The target was the enamine deaminase RidA, a member of a protein family that hydrolyses reactive enamine and imine intermediates of amino acid metabolism.

Target sequence: MTTRSRSSGSAVADSSRRNHSSASPFESIYGYSRAVRVGSRIDVAGCAPIEPDGTSTPGDAGAQAARCIAIIGEALEALGGSFADVVRTRMYITDAADADLVGLAHGAAFKNIRPASTMLVVPALIRPEWKVEIEAEAIIEK

The site was a largely helical surface, rich in alanine and bordered by charged residues and loops. The binder was a nanobody of 113 residues.

Starting design: DVQLQASGGGSVQAGGSLRLSCVASQNLSPLWIMGWYRQVPGSQRERVALILFDTPMYAGSVEGRFTISRDNAKNSIYLQMNNLKPEDSAVYYCRAERSRAYWGQGTQVTVSS

A model of the two together, with the target as the first chain:
């Protein structure tokens, strides 16, 4: 039986799937994407507060939330979306005392969009210095 | 590649004012998050002010005294610092980010009592 090898070009039976990658080498190793678009829907993977050199973003939870939001915004635009298309956000924080800072950063970015949002306190994120991680879902309406 | 040039630092007495400027080497769309951080020797950089689109967000220690503003036509942000205190003394760095992030070289602010 011939093993199928396919380029992703015209062979899109569900035709509108696009995977967006960041510079992270772990995407191929762990089998994930920064974001995936299928038709009008974009799912943005959890964005941790990571600097381009792989170190953690300095500052408080507000600074780290802004970094997560910056990464989300670029991922949306790479797939033809924008913050205006965001319908859902989930924010994972490690300290309830940071809820207002993270909420204010989210509000600064989304006050005119007002996606359905969840904020949860979790025991930890993958790196102990991460105070927040944010994921998003968007629907592009034509 | 983006270069950020920060300027406007200096020495002032407590209660005084300074205005910092940061100019980007190329056009940054309004979608870039821009802001000011500060650092004293031996500490991590701390957030002073960010501007997300047209909405500023301040550290509690500077709210009411500092104002961040953005001029997209000049690829610039500014930090108006009023009622300065000795604890505001630091090197101030501007930052611009989307998936990429860039720092300016910093400008020294020294506030004497």
């Amino acid at each position: 039986m011939t093993t199928r090898s396919r380029s992703s070009g015209s062979a899109v039976a569900d035709s509108s799937r696009r995977n967006h990658s960041s510079a992270s080498p772990f995407e191929s190793i762990y089998g994930y994407s920064r974001a995936v678009r299928v038709g009008s829907r974009i799912d943005v993977a959890g964005c941790a507060p990571i600097e381009p050199d792989g170190t953690s973003t300095p500052g408080d939870a507000g600074a780290q939330a802004a970094r997560c939001i910056a990464i989300i915004g670029e991922a949306l635009e790479a797939l033809g979306g924008s913050f205006a298309d965001v319908v859902r956000t989930r924010m994972y924080i490690t300290d309830a005392a940071d809820a207002d800072l993270v909420g204010l950063a989210h509000g600064a970015a989304f006050k005119n969009i007002r996606p359905a949002s969840t904020m949860l306190v979790v025991p930890a994120l993958i790196r102990p210095e991460w105070k927040v991680e944010i994921e998003a879902e968007a629907i592009i309406e034509k | 590649d983006v270069q950020l040039q920060a300027s406007g630092g200096g020495s002032v007495q407590a209660g005084g004012s300074l205005r910092l400027s940061c100019v980007a080497s190329q056009n940054l769309s309004p979608l870039w998050i821009m802001g000011w951080y500060r650092q004293v020797p031996g500490s991590q950089r701390e957030r002073v002010a960010l501007i997300l689109f047209d909405t500023p967000m301040y550290a509690g220690s500077v709210e009411g005294r500092f104002t961040i503003s953005r001029d997209n036509a000049k690829n610039s942000i500014y930090l108006q610092m009023n009622n300065l205190k000795p604890e505001d003394s630091a090197v101030y760095y501007c930052r611009a980010e989307r998936s990429r992030a860039y720092w300016g070289q910093g400008t020294q602010v020294t506030v004497s009592s």

Both chains are numbered sequentially, without an antibody numbering scheme, and swaps always refer to the binder. All structures and binding effects described here were computed, and none was measured. Each candidate was built from, and compared with, the working design, meaning the best found up to that point.

The first candidate, L31E+S99N, was predicted to disfavor binding. Binder L31 had only grazed target E77, while S99 had rested against target E74 and made a backbone hydrogen bond to R67. The candidate had no reliable pose, so repulsion between the new glutamate and E77 remained only a possible explanation.

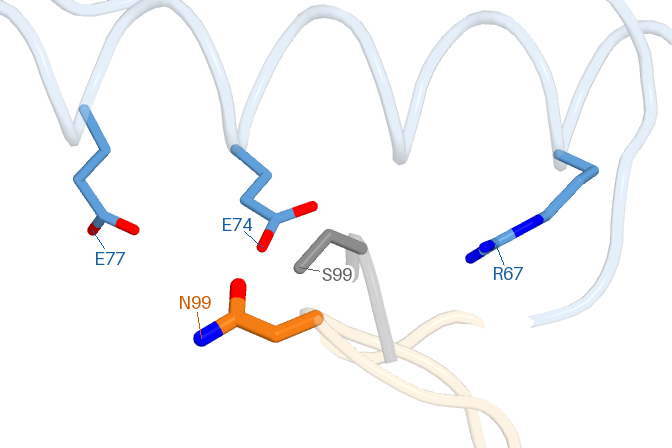
S99N is shown near target R67, E74 and E77, with the old side chain gray, the new one orange and target residues blue. Dashes in these pictures mark polar contacts in a single prediction; the description keeps to bonds found in a majority of the models.

W32Y+E97D was predicted to bind more tightly and became the working design. In CDR1, W32 had made no stable contact, whereas Y32 lay against target A70, G73 and F83 and hydrogen-bonded to E77 and the G73 backbone. Tyrosine seemed to suit this spot by pairing a flat ring with a hydroxyl. The shorter D97 lost contact with target A70 but kept the salt bridge to R67. Neither swap was tested alone.

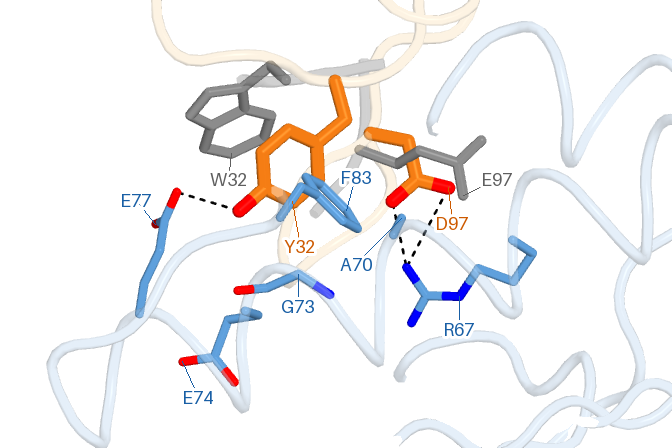
E97D and W32Y are shown with target R67, A70, G73, E74, E77 and F83.

Predicted affinity following F53N+R98M was lower. In CDR2, N53 gained a hydrogen bond to the backbone of target A109 but lost the contact with F83. In CDR3, M98 lay against target E74 and E77 without arginine's salt bridge to E77. New contacts nearby apparently did not repay the loss of a hydrophobic contact and a charge pair.

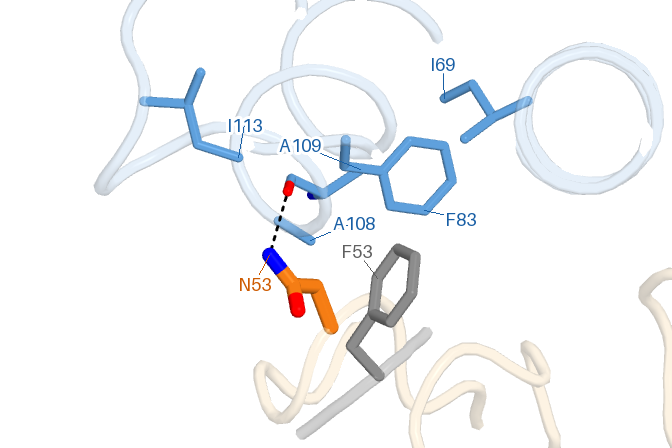
F53N is shown with target I69, F83, A108, A109 and I113.

Y32L+T55L strongly disfavored binding in the model. L32 held none of the tyrosine's contacts, and L55 still touched target A108 but lost threonine's hydrogen bond to K111. Both swaps removed a hydroxyl, for which added hydrophobicity appeared a poor substitute.

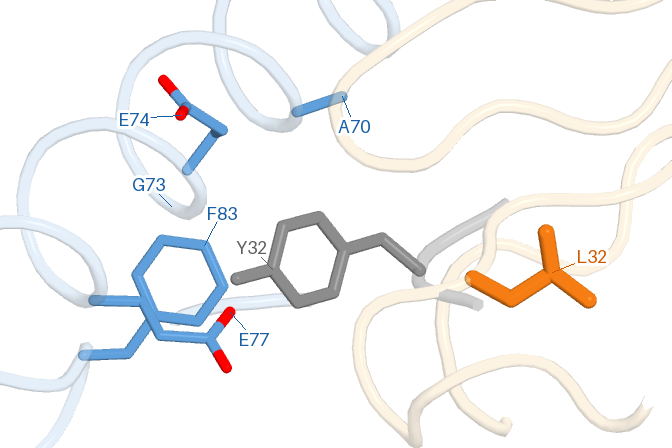
Y32L is shown with target A70, G73, E74, E77 and F83.

L52W+R95L was expected to bind far more loosely than the working design, and no dependable pose emerged. Binder L52 had fitted against target A66, A105 and A108, where tryptophan may have been too bulky. Leucine at 95 could not reproduce arginine's salt bridge to target E51.

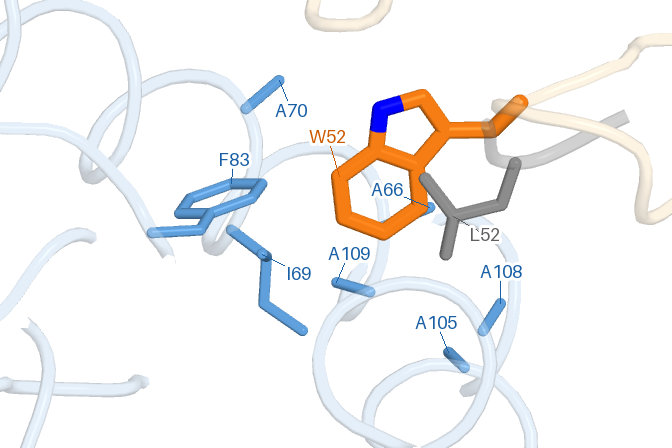
L52W is shown with target A66, I69, A70, F83, A105, A108 and A109.

Computed affinity fell after Y32G+R95K. K95 preserved the salt bridge to target E51, and the close approach of like charges to R67 disappeared. Glycine, however, left position 32 without a stable contact, which made loss of the tyrosine the likelier cause.

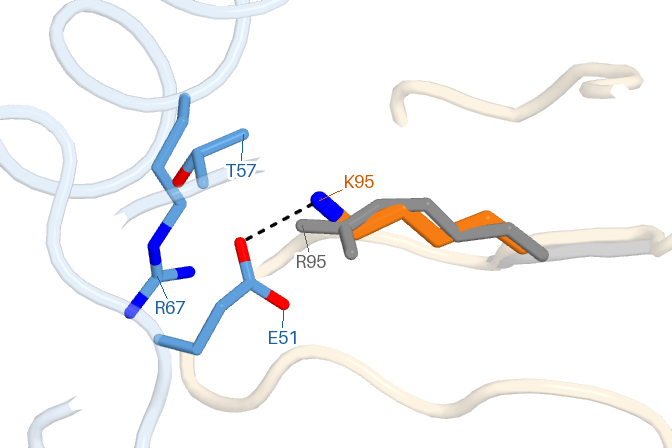
R95K is shown with target E51, T57 and R67.

R95I+D97E was predicted to disfavor binding strongly, and the candidate could not be placed with confidence. Glutamate at 97 had already paired with target R67 in the starting design, so suspicion fell mainly on I95, which had no charge to offer target E51.

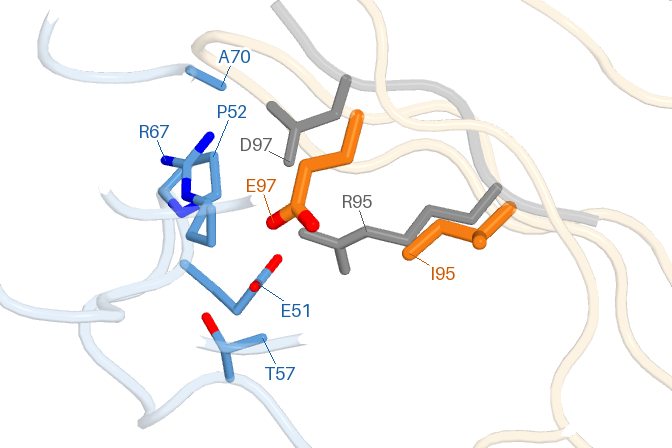
D97E and R95I are shown with target E51, P52, T57, R67 and A70.

Y32R+D97R was modelled as a much looser binder, again without a trustworthy pose. It removed the tyrosine ring and put a positive charge where D97 had paired with target R67, plausibly turning attraction into repulsion.

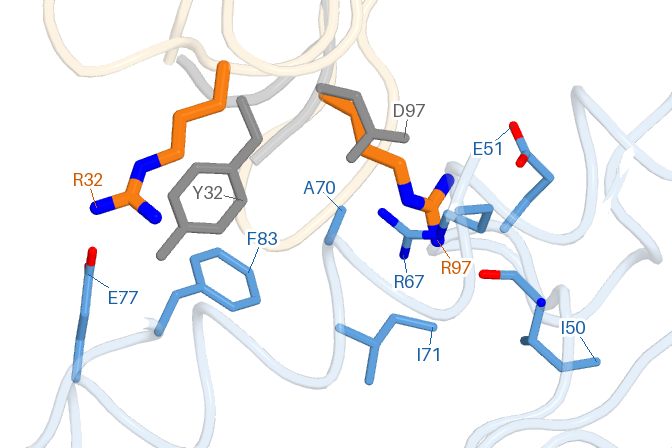
D97R and Y32R, laid onto the earlier design's pose, are shown with target I50, E51, R67, A70, I71, E77 and F83.

Predicted affinity following F53L+A101V was much higher, and this candidate became the working design. L53 touched target F83 and A109 as phenylalanine had, and V101 touched P52 as alanine had. Elsewhere, binder Y32 reached target E74 and Y37 hydrogen-bonded to the P58 backbone, while M57 left target L104. With the swapped residues keeping their partners, the gain may have reflected better overall seating, though neither swap could be credited separately.

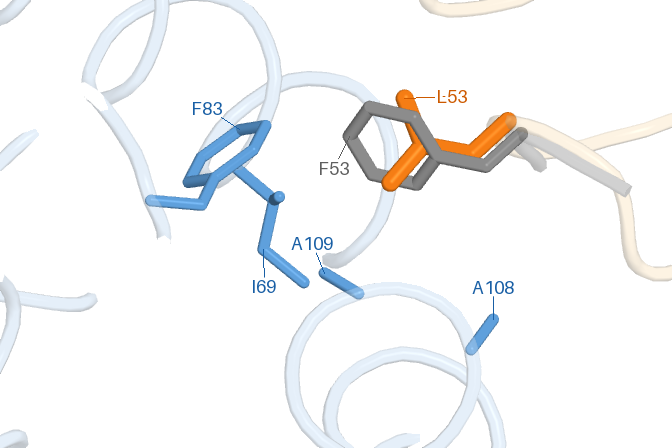
F53L is shown with target I69, F83, A108 and A109.

R95P+S99W weighed heavily against binding in the prediction. P95 lost the salt bridge to target E51 and may have strained the backbone at the base of CDR3. W99 gave up serine's contact with target E74 and only brushed P52. Binder R98 gained a salt bridge to E74, but L50 and L52 each lost an alanine contact on the target.

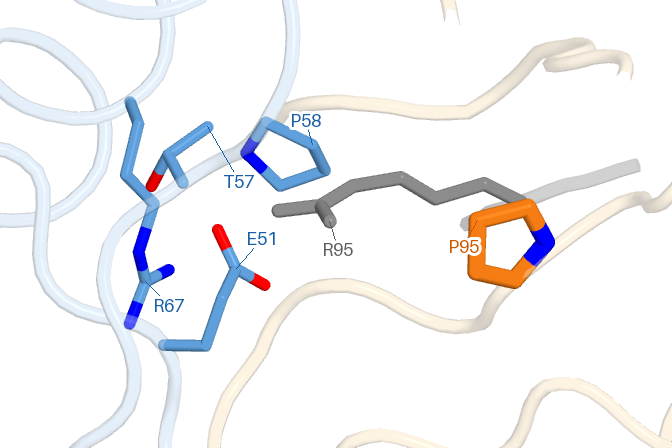
R95P is shown with target E51, T57, P58 and R67.

Y32R+T55I was predicted to be far looser than the working design and yielded no reliable pose. Arginine might in principle have paired with target E77, but it lacked the ring that had covered A70, G73 and F83. Isoleucine at 55, like leucine earlier, could not hydrogen-bond to target K111.

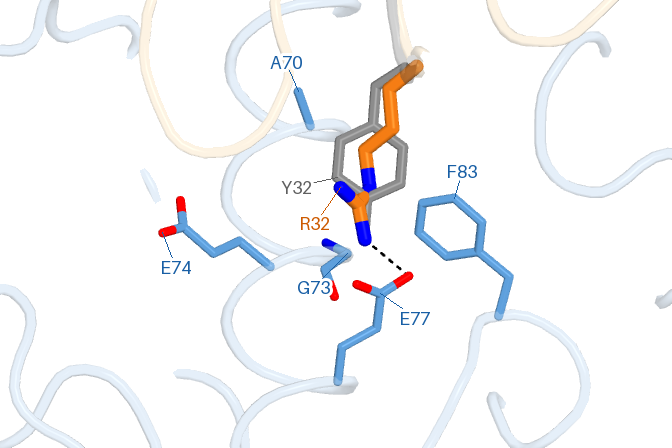
Y32R is shown with target A70, G73, E74, E77 and F83.

Modelled affinity dropped sharply with Y32V+V101M. Of the tyrosine's target partners, V32 retained only A70. The longer M101 reached target E51 as well as P52, but binder L50 lost target A66 and W103 lost P58, suggesting a disturbed fit.

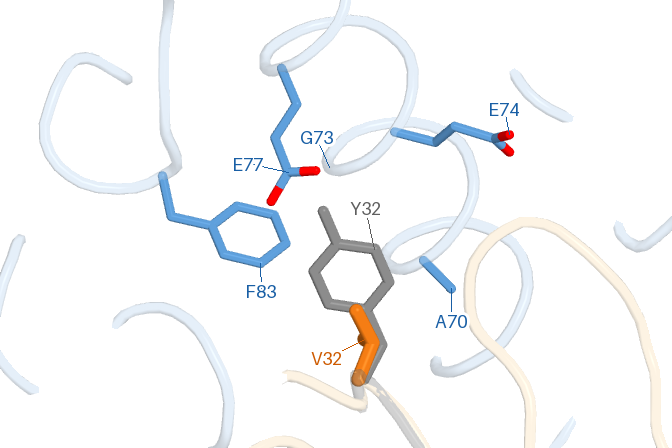
Y32V is shown with target A70, G73, E74, E77 and F83.

Y32V+V101I was also computed to disfavor binding strongly. I101 kept the contact with target P52, while V32 made no lasting contact. Two large losses sharing Y32V pointed to the missing tyrosine, although they did not clear either swap at 101.

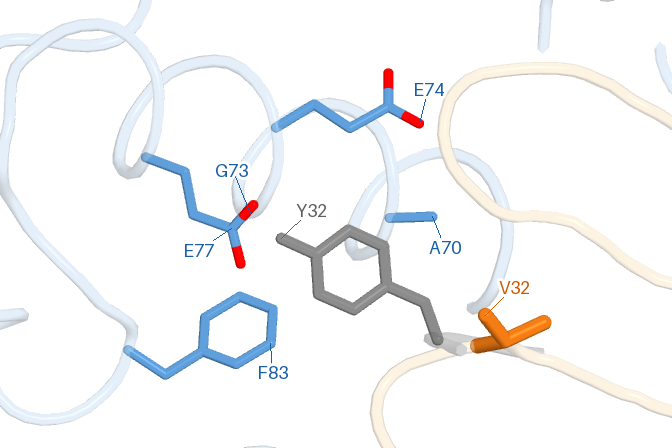
Y32V is shown near target A70, G73, E74, E77 and F83.

P30R+R100N was predicted to bind more tightly and became the working design. Binder P30 had made no stable contact, and R30 only grazed target E77. N100 brushed target P52, as arginine had, and also R67, while Y32 lost its hydrogen bond to the E74 backbone. These contacts did not explain the gain, though moving positive charge away from R67 and toward E77 may have helped.

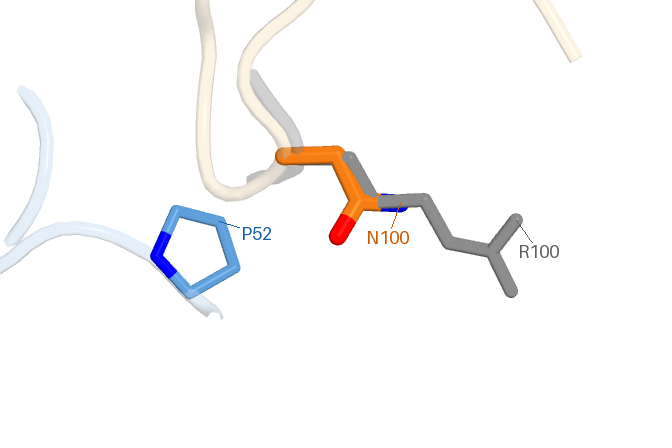
R100N is shown with target P52.

Expected affinity following I33K+D97T was far lower, with no credible pose. Binder I33 had rested on target A66 and A70, a nonpolar patch probably ill suited to lysine's charge, and threonine could not maintain the salt bridge from position 97 to target R67.

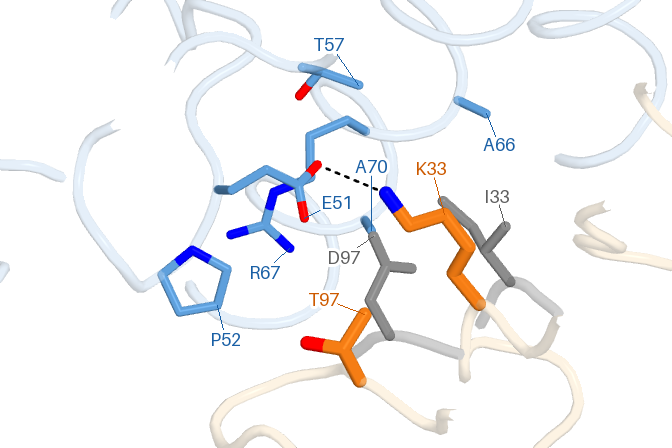
I33K and D97T are shown with target E51, P52, T57, A66, R67 and A70.

L50A+L53F greatly disfavored predicted binding. Alanine at 50 lost leucine's contacts with target A63 and A66. The restored F53 added target I69 and A108 to its partners, yet binder I33 left A70, Y37 lost its hydrogen bond to P58, and R47 lost its salt bridge to D60. Less bulk in one place and more in another may have tilted the binder.

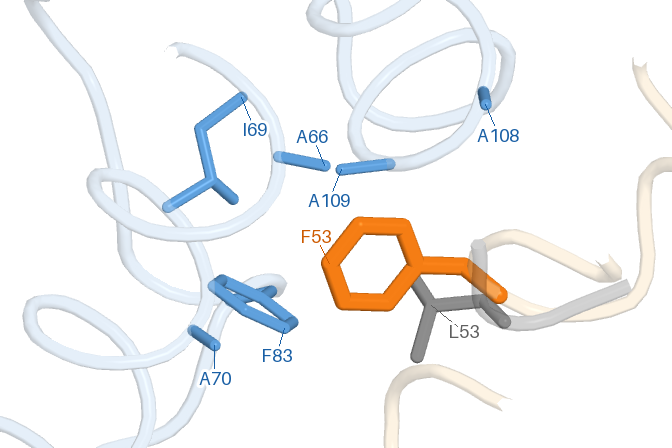
L53F is shown with target A66, I69, A70, F83, A108 and A109.

I33V+D97E was predicted to be on par with the working design and was not carried forward. V33 kept target A66 but lost A70, E97 maintained the salt bridge to R67, and binder L52 gained target I69. Modest changes in length seemed tolerable here when hydrophobicity and charge were preserved.

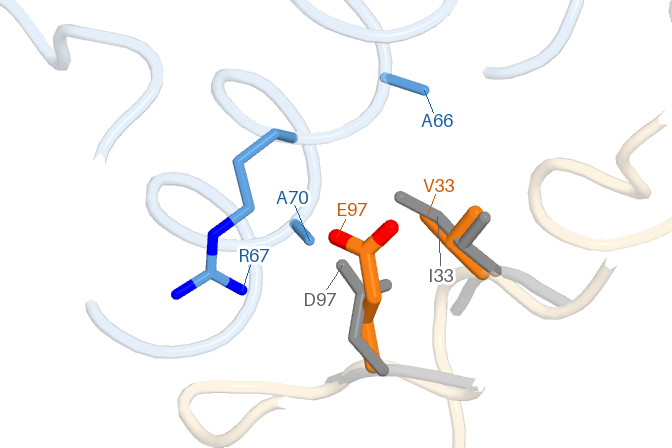
I33V and D97E are shown with target A66, R67 and A70.

The best design overall therefore carried P30R+W32Y+F53L+E97D+R100N+V101, the last from the A101V swap. It had a confidently modelled interface and was predicted to bind far better than the starting design.

Final design: DVQLQASGGGSVQAGGSLRLSCVASQNLSRLYIMGWYRQVPGSQRERVALILLDTPMYAGSVEGRFTISRDNAKNSIYLQMNNLKPEDSAVYYCRADRSNVYWGQGTQVTVSS

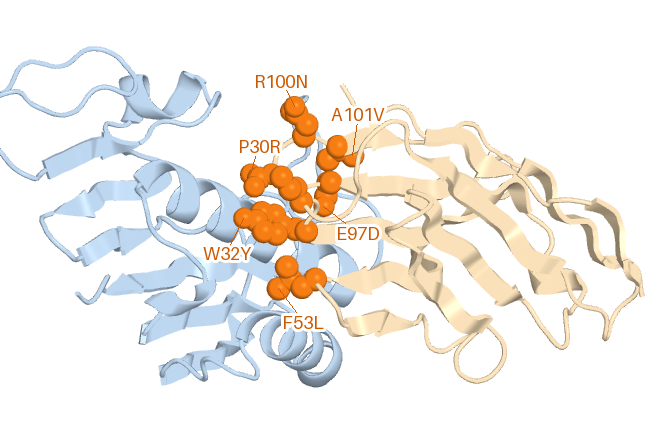
The whole final complex is shown with the target pale blue, the binder pale orange and the side chains that differ from the start as orange spheres.

Taken together, the predictions favored tyrosine at binder position 32, covering target A70, G73 and F83 and hydrogen-bonding to E77 and the G73 backbone. They favored medium aliphatic side chains against the alanine-rich surface: isoleucine or valine at 33, and leucine at 50, 52 and 53. At the margins, the best design placed binder V101 on target P52, Y37 and W103 on P58, and the hydroxyl of T55 at K111.

Around this core, the predictions favored complementary charges: a positive residue at binder 95 for target E51, either acid at 97 for R67, arginine at 98 for E74 and E77, and the unvaried R47 for D60. Because swaps came in pairs, the case against any single one remained an inference. The changes to avoid appeared to be replacing Y32, removing those charges or the T55 hydroxyl, shrinking L50, enlarging L52 or S99, and putting polar or charged side chains at 33 or 53.